Q: What chemical problem does this site on the Dps family protein from Microcella pose?

A: It is a mostly helical surface where small alanines and larger hydrophobic side chains lie among acidic and basic ones. A minibinder has to cover the nonpolar patches while leaving the charged groups a partner or access to water. All structures and outcomes here are computed predictions, and none comes from an experiment.

Q: The target sequence is: MATVTAAPQGAKTAELTKGVAAHLTPVVIDLMALAVEGKQAHWHVRGVNFMPVHELLDALVDHAREFSDLAAERIVTLGQPLDARVATIGATTTVPAVSEGFQSTDALVAEVIAGIDATLVTLRSAIDELDEIDPVSQDLAIAITAALEKDRWFLFAHIAA

The starting binder is: QMSREELRDFAEATRDLLMGTRERARALRALRAAMRGSIGDNPGFRSAMRTALRHAARNDPDPEVRREARELLEELERSDQ

The predicted pose of the binder on its target:
Amino acid sequence: MATVTAAPQGAKTAELTKGVAAHLTPVVIDLMALAVEGKQAHWHVRGVNFMPVHELLDALVDHAREFSDLAAERIVTLGQPLDARVATIGATTTVPAVSEGFQSTDALVAEVIAGIDATLVTLRSAIDELDEIDPVSQDLAIAITAALEKDRWFLFAHIAA
Amino acid sequence: QMSREELRDFAEATRDLLMGTRERARALRALRAAMRGSIGDNPGFRSAMRTALRHAARNDPDPEVRREARELLEELERSDQ
């Protein structure tokens, strides 16, 4: 008779949790970078619609910080470490650096949208890979995606037709 | 100064490359043009172009898209000097 054996709990659990760490760590890194670049933009934005954009950028930063913590804590909850130190973030993030110095409202909105979009790609990869690994971690990445898409909508509206 | 239309077009082109939409060939042409215009003079937009092109060069399922993205990325990096 064909045997149905339980997978070794330790080995299967370690493989699953390492998969979660592998796919969520880039999400943590990009979210931390997005918060840094968003805050840089928040400080240096000038021009038309300054106050709403200044505040939207700070809200994005708050969201990115909160979501990075949730993603990182999911990894460690499952017993896996991550490396999200400053040097690691700088070396591995996909989020582009915003321009230095004072910039127009419209330009910084477009630059930050590029950062959101890079982060959304990383999130989509995580969502796709986690589907077969851990639906709970996938659900977190989906929630973060929806929230960042809303932030993107608010920013994009400032350069819409 | 860059117009809102230019900024929207740029944002859409980089998104199309990052998301792998069917508009990727048009996006590559748009980024090639942007690289040689006033958008290409802005360091933040150059950084965003690099991100989108690097992603497409590594990950796009179409080998022609990967090759074109690589060529543009090399052109962008040469002009960084």

How do they meet?

A: The binder's first helix runs along the target from Asp106 to Arg124 and also reaches the region around Phe156. Its third helix and the preceding loop lie by target residues Thr94 to Glu111. Each variant is compared with the incumbent, the best design so far, and every swap is in the binder.

Q: Does predicted binding get worse or better with R4L+R8Q+A11F+L18F?

A: Much worse, the predictions say. Binder Phe11 gains nonpolar contact with target Ile113, Phe156 and Ile159, but Leu4 cannot keep Arg4's salt bridge to target Asp106, and Gln8 lacks Arg8's hydrogen bond to the Ile159 backbone. The binder shifts, and its Arg15 trades target Asp117 for Glu149. The added bulk apparently fails to repay the lost polar anchors.

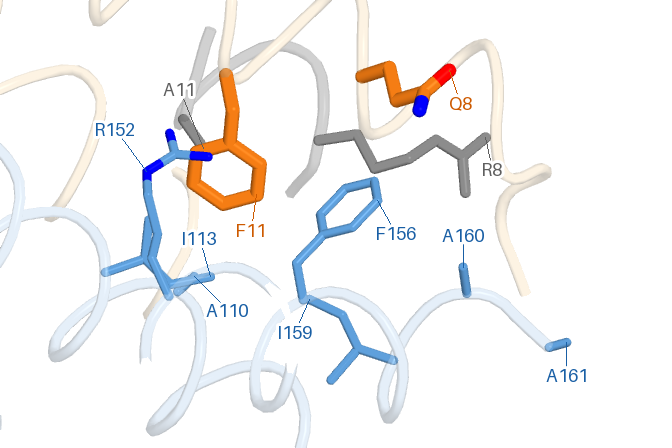
A11F and R8Q near target Ile113, Phe156 and Ile159, with old side chains gray, new ones orange and target residues blue. These views use one predicted model apiece and draw its polar contacts as dashes; the discussion ignores those that don't recur across predictions.

Q: Would R8V+L18A+N42Q+A48V lose grip on the target?

A: Yes, its predicted grip loosens greatly. No reliable binding arrangement emerges, so only the old contacts offer clues. Binder Arg8 reached target Phe156 and Leu18 covered Val121, and shorter side chains may do neither.

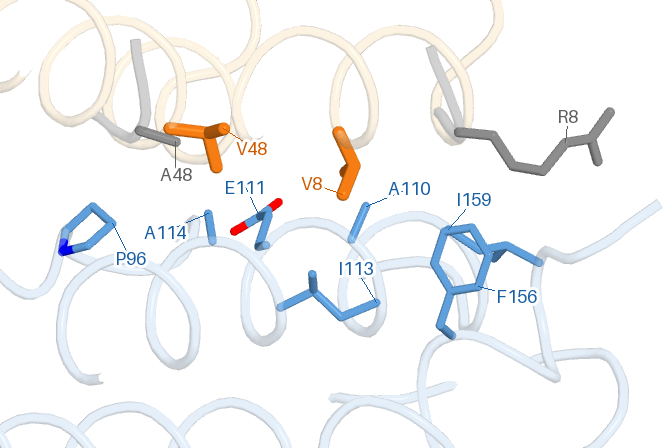
R8V and A48V laid onto the earlier pose, near target Pro96, Phe156 and Ile159.

Q: Should I prioritize R4M+R8W+G44Y+F45M?

A: No, predicted binding falls sharply, and the binder's placement is uncertain. The swaps remove both arginines near the start of the first helix and put a large ring at binder Gly44, whose backbone bonded to target Ser99. Lost polar bonds or crowding could be responsible.

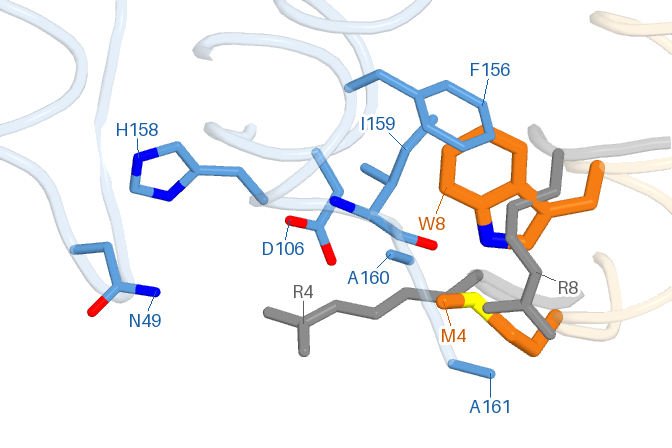
R8W and R4M laid onto the earlier pose, near target Asp106, Phe156 and Ile159.

Q: Is L18V+M19R+F45M+H55N predicted to bind less well than the incumbent?

A: Yes, weaker binding is predicted. Binder Arg19 forms a salt bridge with target Glu149 but gives up Met19's place against Leu120, Val121 and Arg124. Val18 no longer reaches target Asp117, and Met45 misses Ala107, though Asn55 meets Val121. The new charge pair may not make up for the disturbed packing.

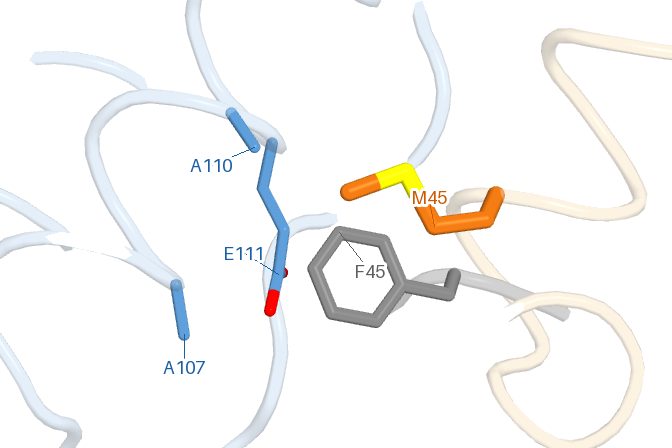
F45M beside target Ala107, Ala110 and Glu111.

Q: Would M19L+H55K outcompete the incumbent?

A: No, it is predicted to lose. Binder Leu19 only grazes target Val121 and Arg124, and the backbone hydrogen bond that Met19 made to Arg124 is gone. Lys55, like the histidine, hardly meets the target. Methionine's longer, flexible chain may fit better, but the two swaps cannot be separated here.

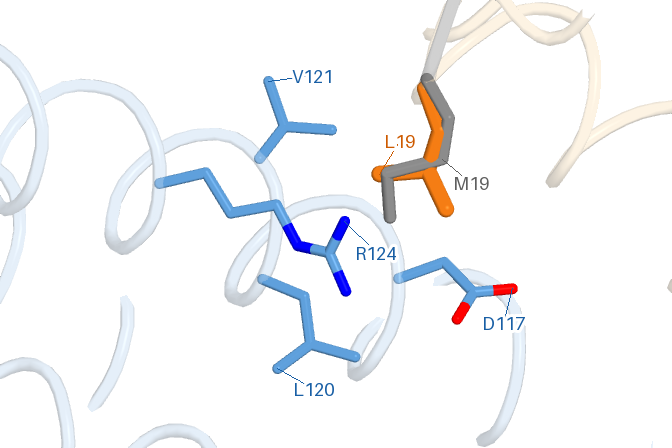
M19L beside target Leu120, Val121 and Arg124.

Q: Is the target predicted to be bound less tightly after R8K+R15K?

A: Yes, far less tightly in the prediction, with no dependable pose. Binder Arg8 bonded to the target's Ile159 backbone, and Arg15 paired with Asp117. Lysine keeps the charge, so arginine's extra reach and flat, hydrogen-bonding tip probably matter at one or both positions.

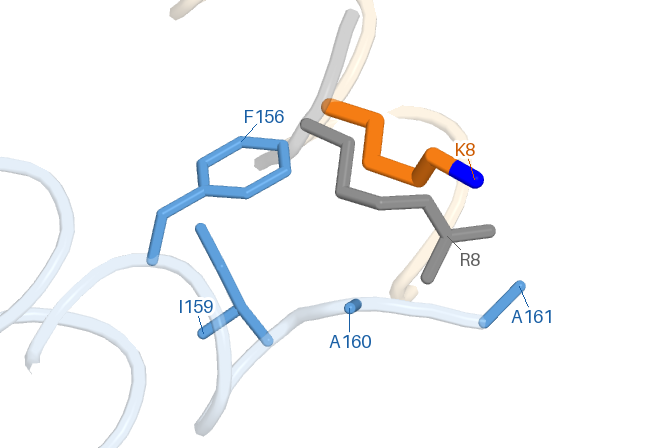
R8K laid onto the earlier pose, near target Phe156, Ile159 and Ala160.

Q: Is computed binding worse or better with R4K+F45Y?

A: Much worse, going by the prediction. Binder Lys4 keeps the salt bridge to target Asp106 and bonds to the His158 backbone, while leaving Ile159. Tyr45 keeps phenylalanine's contacts and adds a hydrogen bond to the target's Ala107 backbone. Binder Met19 loses its bond to Arg124, but these modest changes do not explain so large a drop.

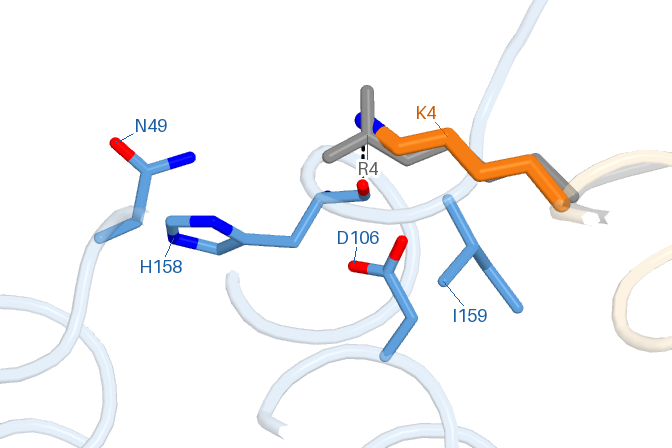
R4K beside target Asp106, His158 and Ile159.

Q: Would R4K+L7Y+M19E+H55W loosen the binder's grip?

A: Yes, the modelled grip is far looser. Binder Tyr7 keeps leucine's neighbours and Trp55 reaches target Val121 and Arg124, but Lys4 no longer forms the Asp106 salt bridge. Glu19 abandons methionine's hydrophobic patch and sits near target Glu149, where like charges probably repel.

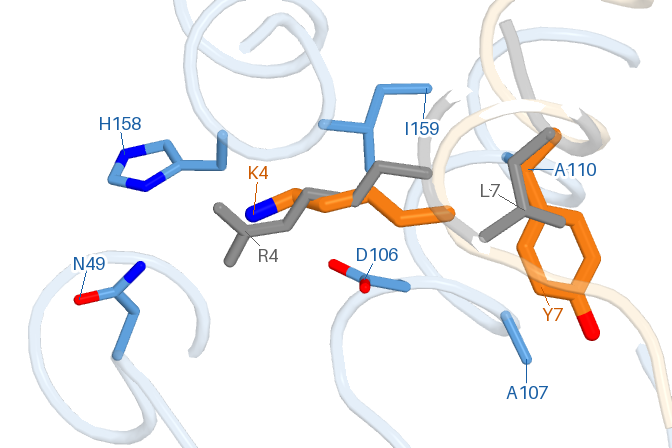
L7Y and R4K near target Asp106, Ala107, Ala110 and Ile159.

Q: Should N42R+T51S be a priority for making?

A: Yes, predicted binding rises. In the binder's loop, Arg42 exchanges asparagine's bond to target Ser99 for a hydrogen bond to Gln103, contact with Ala107 and a salt bridge to Glu111. Ser51 keeps the bond to the target's Thr94 backbone and settles against Pro96. Either swap could be helping, and both carry forward in the new incumbent.

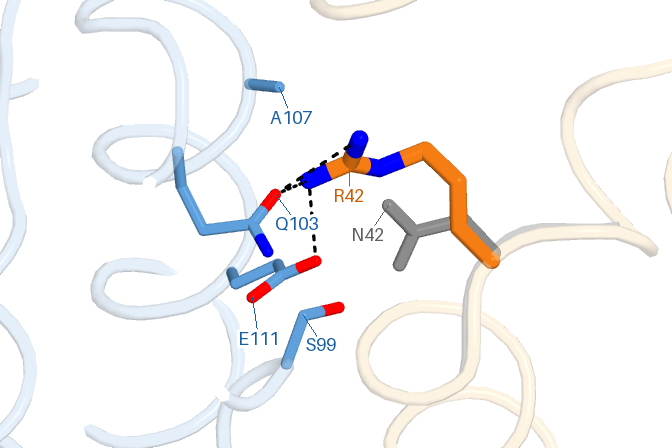
N42R among target Ser99, Gln103, Ala107 and Glu111.

Q: Is weaker binding predicted for L7Y+R42E+G44D+S47E?

A: Yes, far weaker binding is predicted, and no pose can be trusted. Binder Arg42 paired with target Glu111, so reversing its charge and adding acids nearby plausibly creates repulsion. Tyr7 may also be too bulky for the spot by target Ala107 and Ala110.

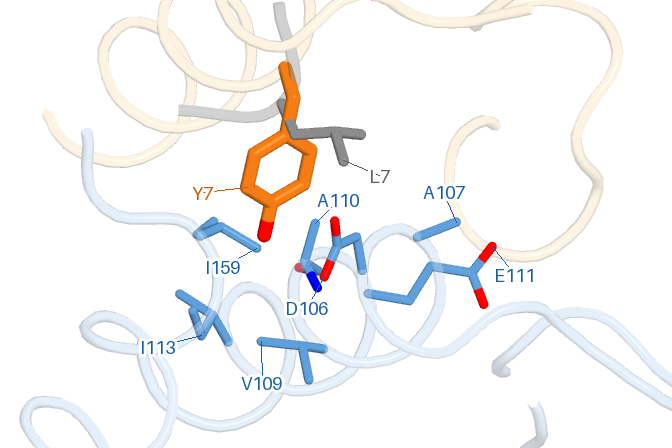
L7Y laid onto the earlier pose, near target Asp106, Ala107 and Ala110.

Q: Could M19L+R42N+F45L+S51T outcompete the incumbent?

A: Plausibly not; they are predicted to be evenly matched. Binder Asn42 gives up the salt bridge but hydrogen-bonds to target Ser99 and Glu111. Leu45 keeps Ala110 and Glu111 while releasing Ala107, Leu19 retains only Arg124, and Thr51 loses the Thr94 bond. Gains and losses may cancel, and the incumbent stays.

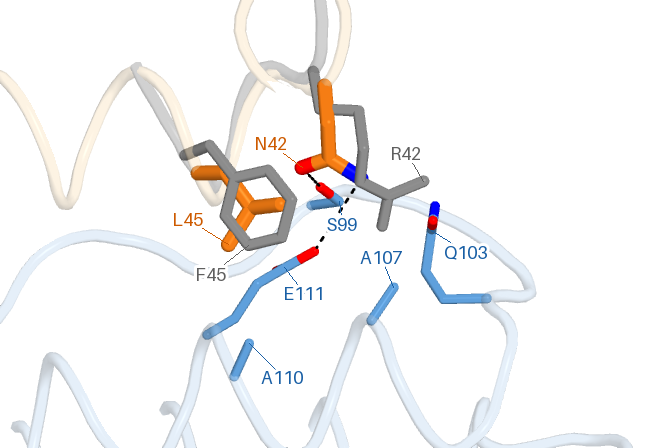
R42N and F45L near target Ser99, Ala110 and Glu111.

Q: Is the target expected to be held less tightly after A25I+R42N+F45L+S47N?

A: No, more tightly, according to the prediction. Binder Asn42 again bonds to target Ser99 and Glu111, with Leu45 against Ala110 and Glu111. Asn47 keeps serine's bond to the target's Ala97 backbone but leaves Pro96, and binder Glu12 gains a salt bridge to Arg152. Ile25, in the second helix, has no lasting contact with the target. Unlike the previous variant, this one keeps Met19 and Ser51, so no single swap earns the credit. All four enter the new incumbent.

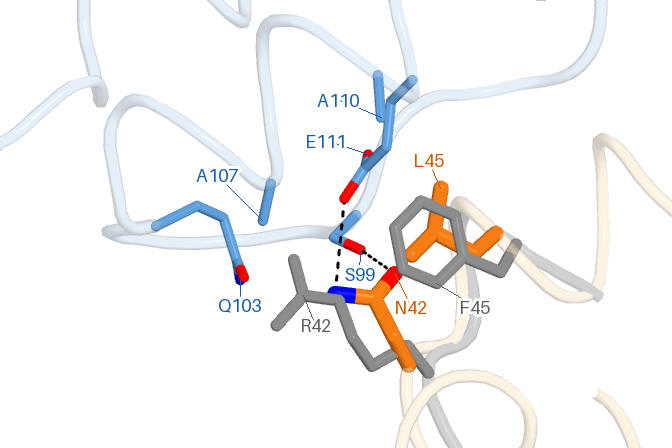
R42N and F45L beside target Ser99, Ala107, Ala110 and Glu111.

Q: Does R8K+L18A make predicted binding worse or better?

A: Much worse, most likely, as the prediction finds no settled pose. In the incumbent, binder Arg8 rests on target Phe156, and Leu18 on Asp117 and Val121. Trimming both may weaken the first helix's hold at two separate points.

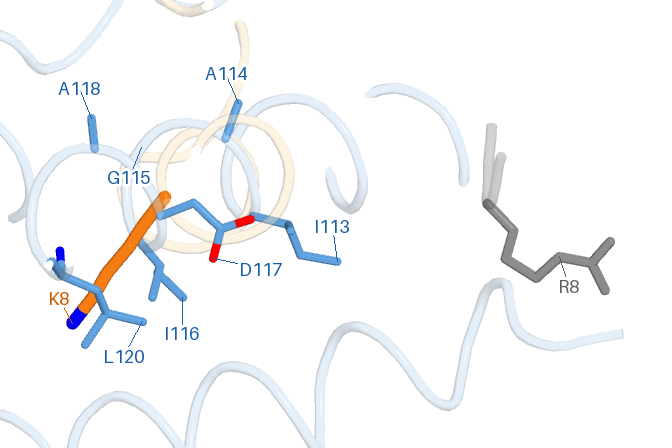
R8K laid onto the earlier pose, with target Ile113, Ala114, Asp117 and Leu120 drawn.

Q: Would the binder lose grip with L7I+L45V?

A: Yes, a large loss is predicted. Binder Ile7 leaves target Ala107 and Ala110, touching Asp106 and Ile159 instead, while Val45 loses Ala110 and only brushes Glu111. The binder's Glu12 salt bridge also goes. Both new side chains branch next to the backbone, which suits helices less well and may keep them from covering the alanines.

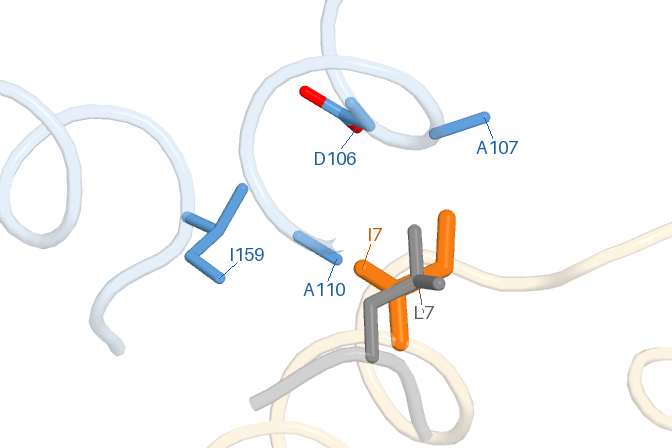
L7I near target Asp106, Ala107, Ala110 and Ile159.

Q: Should I put R15Q+G44K high on the list to make?

A: No, its computed binding drops steeply. Binder Gln15 still touches target Arg152, now without a like charge, but loses Asp117. Lys44 lies against target Val98, Ser99 and Glu111 at the cost of glycine's backbone bond to Ser99. Binder Glu12 also loses its salt bridge. A side chain at 44 may prevent the close approach glycine allows.

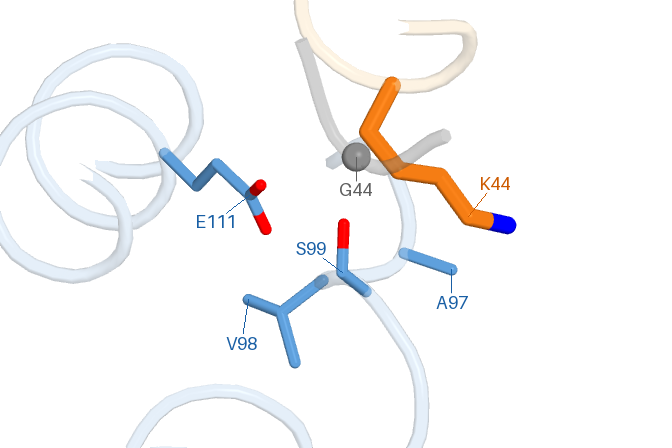
G44K beside target Val98, Ser99 and Glu111.

Q: Is R8N+M19Y+N47H+A48L predicted to bind less well than the incumbent?

A: Yes, much weaker binding is predicted, with no credible placement. Binder Asn8 may be too short to reach target Phe156. Larger side chains replace Met19 by target Val121, Asn47 by Ala97 and Ala48 near Pro96, and any of them could crowd the interface.

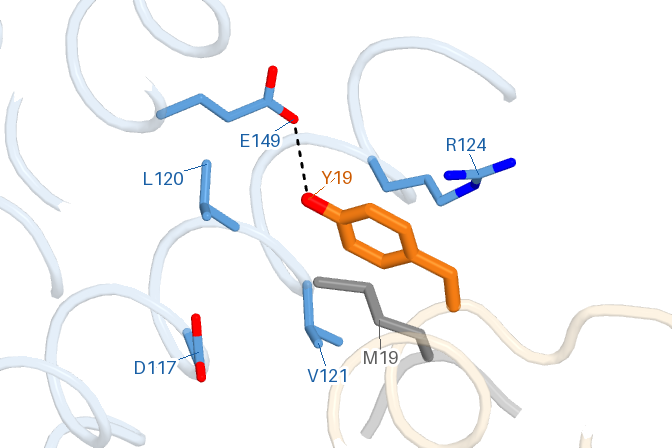
M19Y near target Leu120, Val121 and Arg124.

Q: Would R4D+R8N win out over the incumbent?

A: No, it is predicted to lose badly, and its pose is unresolved. Binder Asp4 would put a negative charge where arginine paired with target Asp106, and Asn8 would shorten the side chain lying on Phe156. Both changes plausibly destabilize that end of the helix on the target.

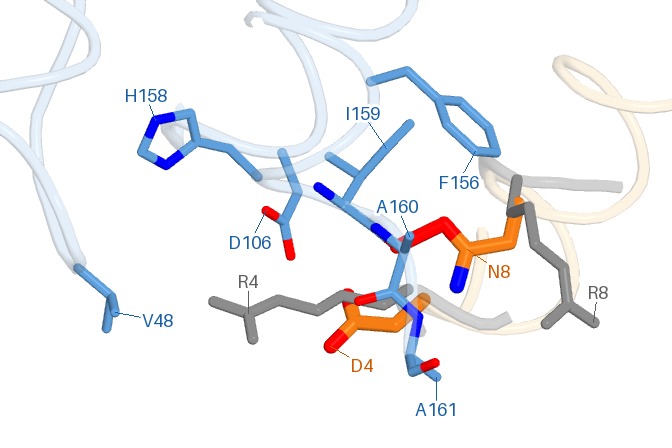
R4D and R8N near target Asp106, Phe156 and Ile159.

Q: Which design is best overall?

A: The one carrying A25I+F45L+S47N+T51S relative to the start, with position 42 back at asparagine. It is predicted to bind far better than the starting binder, and its modelled interface is confident.

Its sequence is: QMSREELRDFAEATRDLLMGTRERIRALRALRAAMRGSIGDNPGLRNAMRSALRHAARNDPDPEVRREARELLEELERSDQ

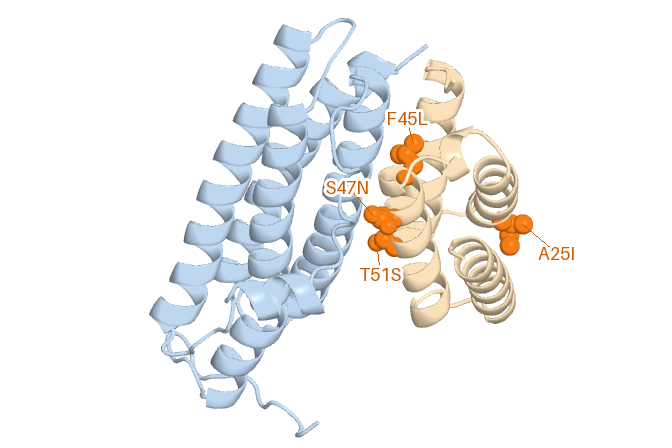
The whole final complex, with the target pale blue, the binder pale orange and side chains that differ from the start as orange spheres.

Q: What does this target want from a binder?

A: On the binder's first helix, the predictions favor arginines at 4, 8 and 15, facing target Asp106, Phe156 and Asp117 respectively, with Glu12 paired to Arg152. They favor Leu7 over the target's Ala107 and Ala110, and Leu18 and Met19 around Val121, although leucine at 19 appears in one variant that holds level.

On the loop and third helix, they favor asparagine or arginine at 42 to engage target Glu111, glycine at 44 beside Ser99, and leucine or phenylalanine at 45 against Ala110. Small polar side chains at 47 and 51 suit the target's exposed backbone at Ala97 and Thr94.

They disfavor replacing those first-helix arginines, even with lysine, placing acids near the target's acids, shrinking Leu18 or Leu45, and adding bulk at 44 or 48. Every variant combines several swaps, so each of these preferences remains an inference.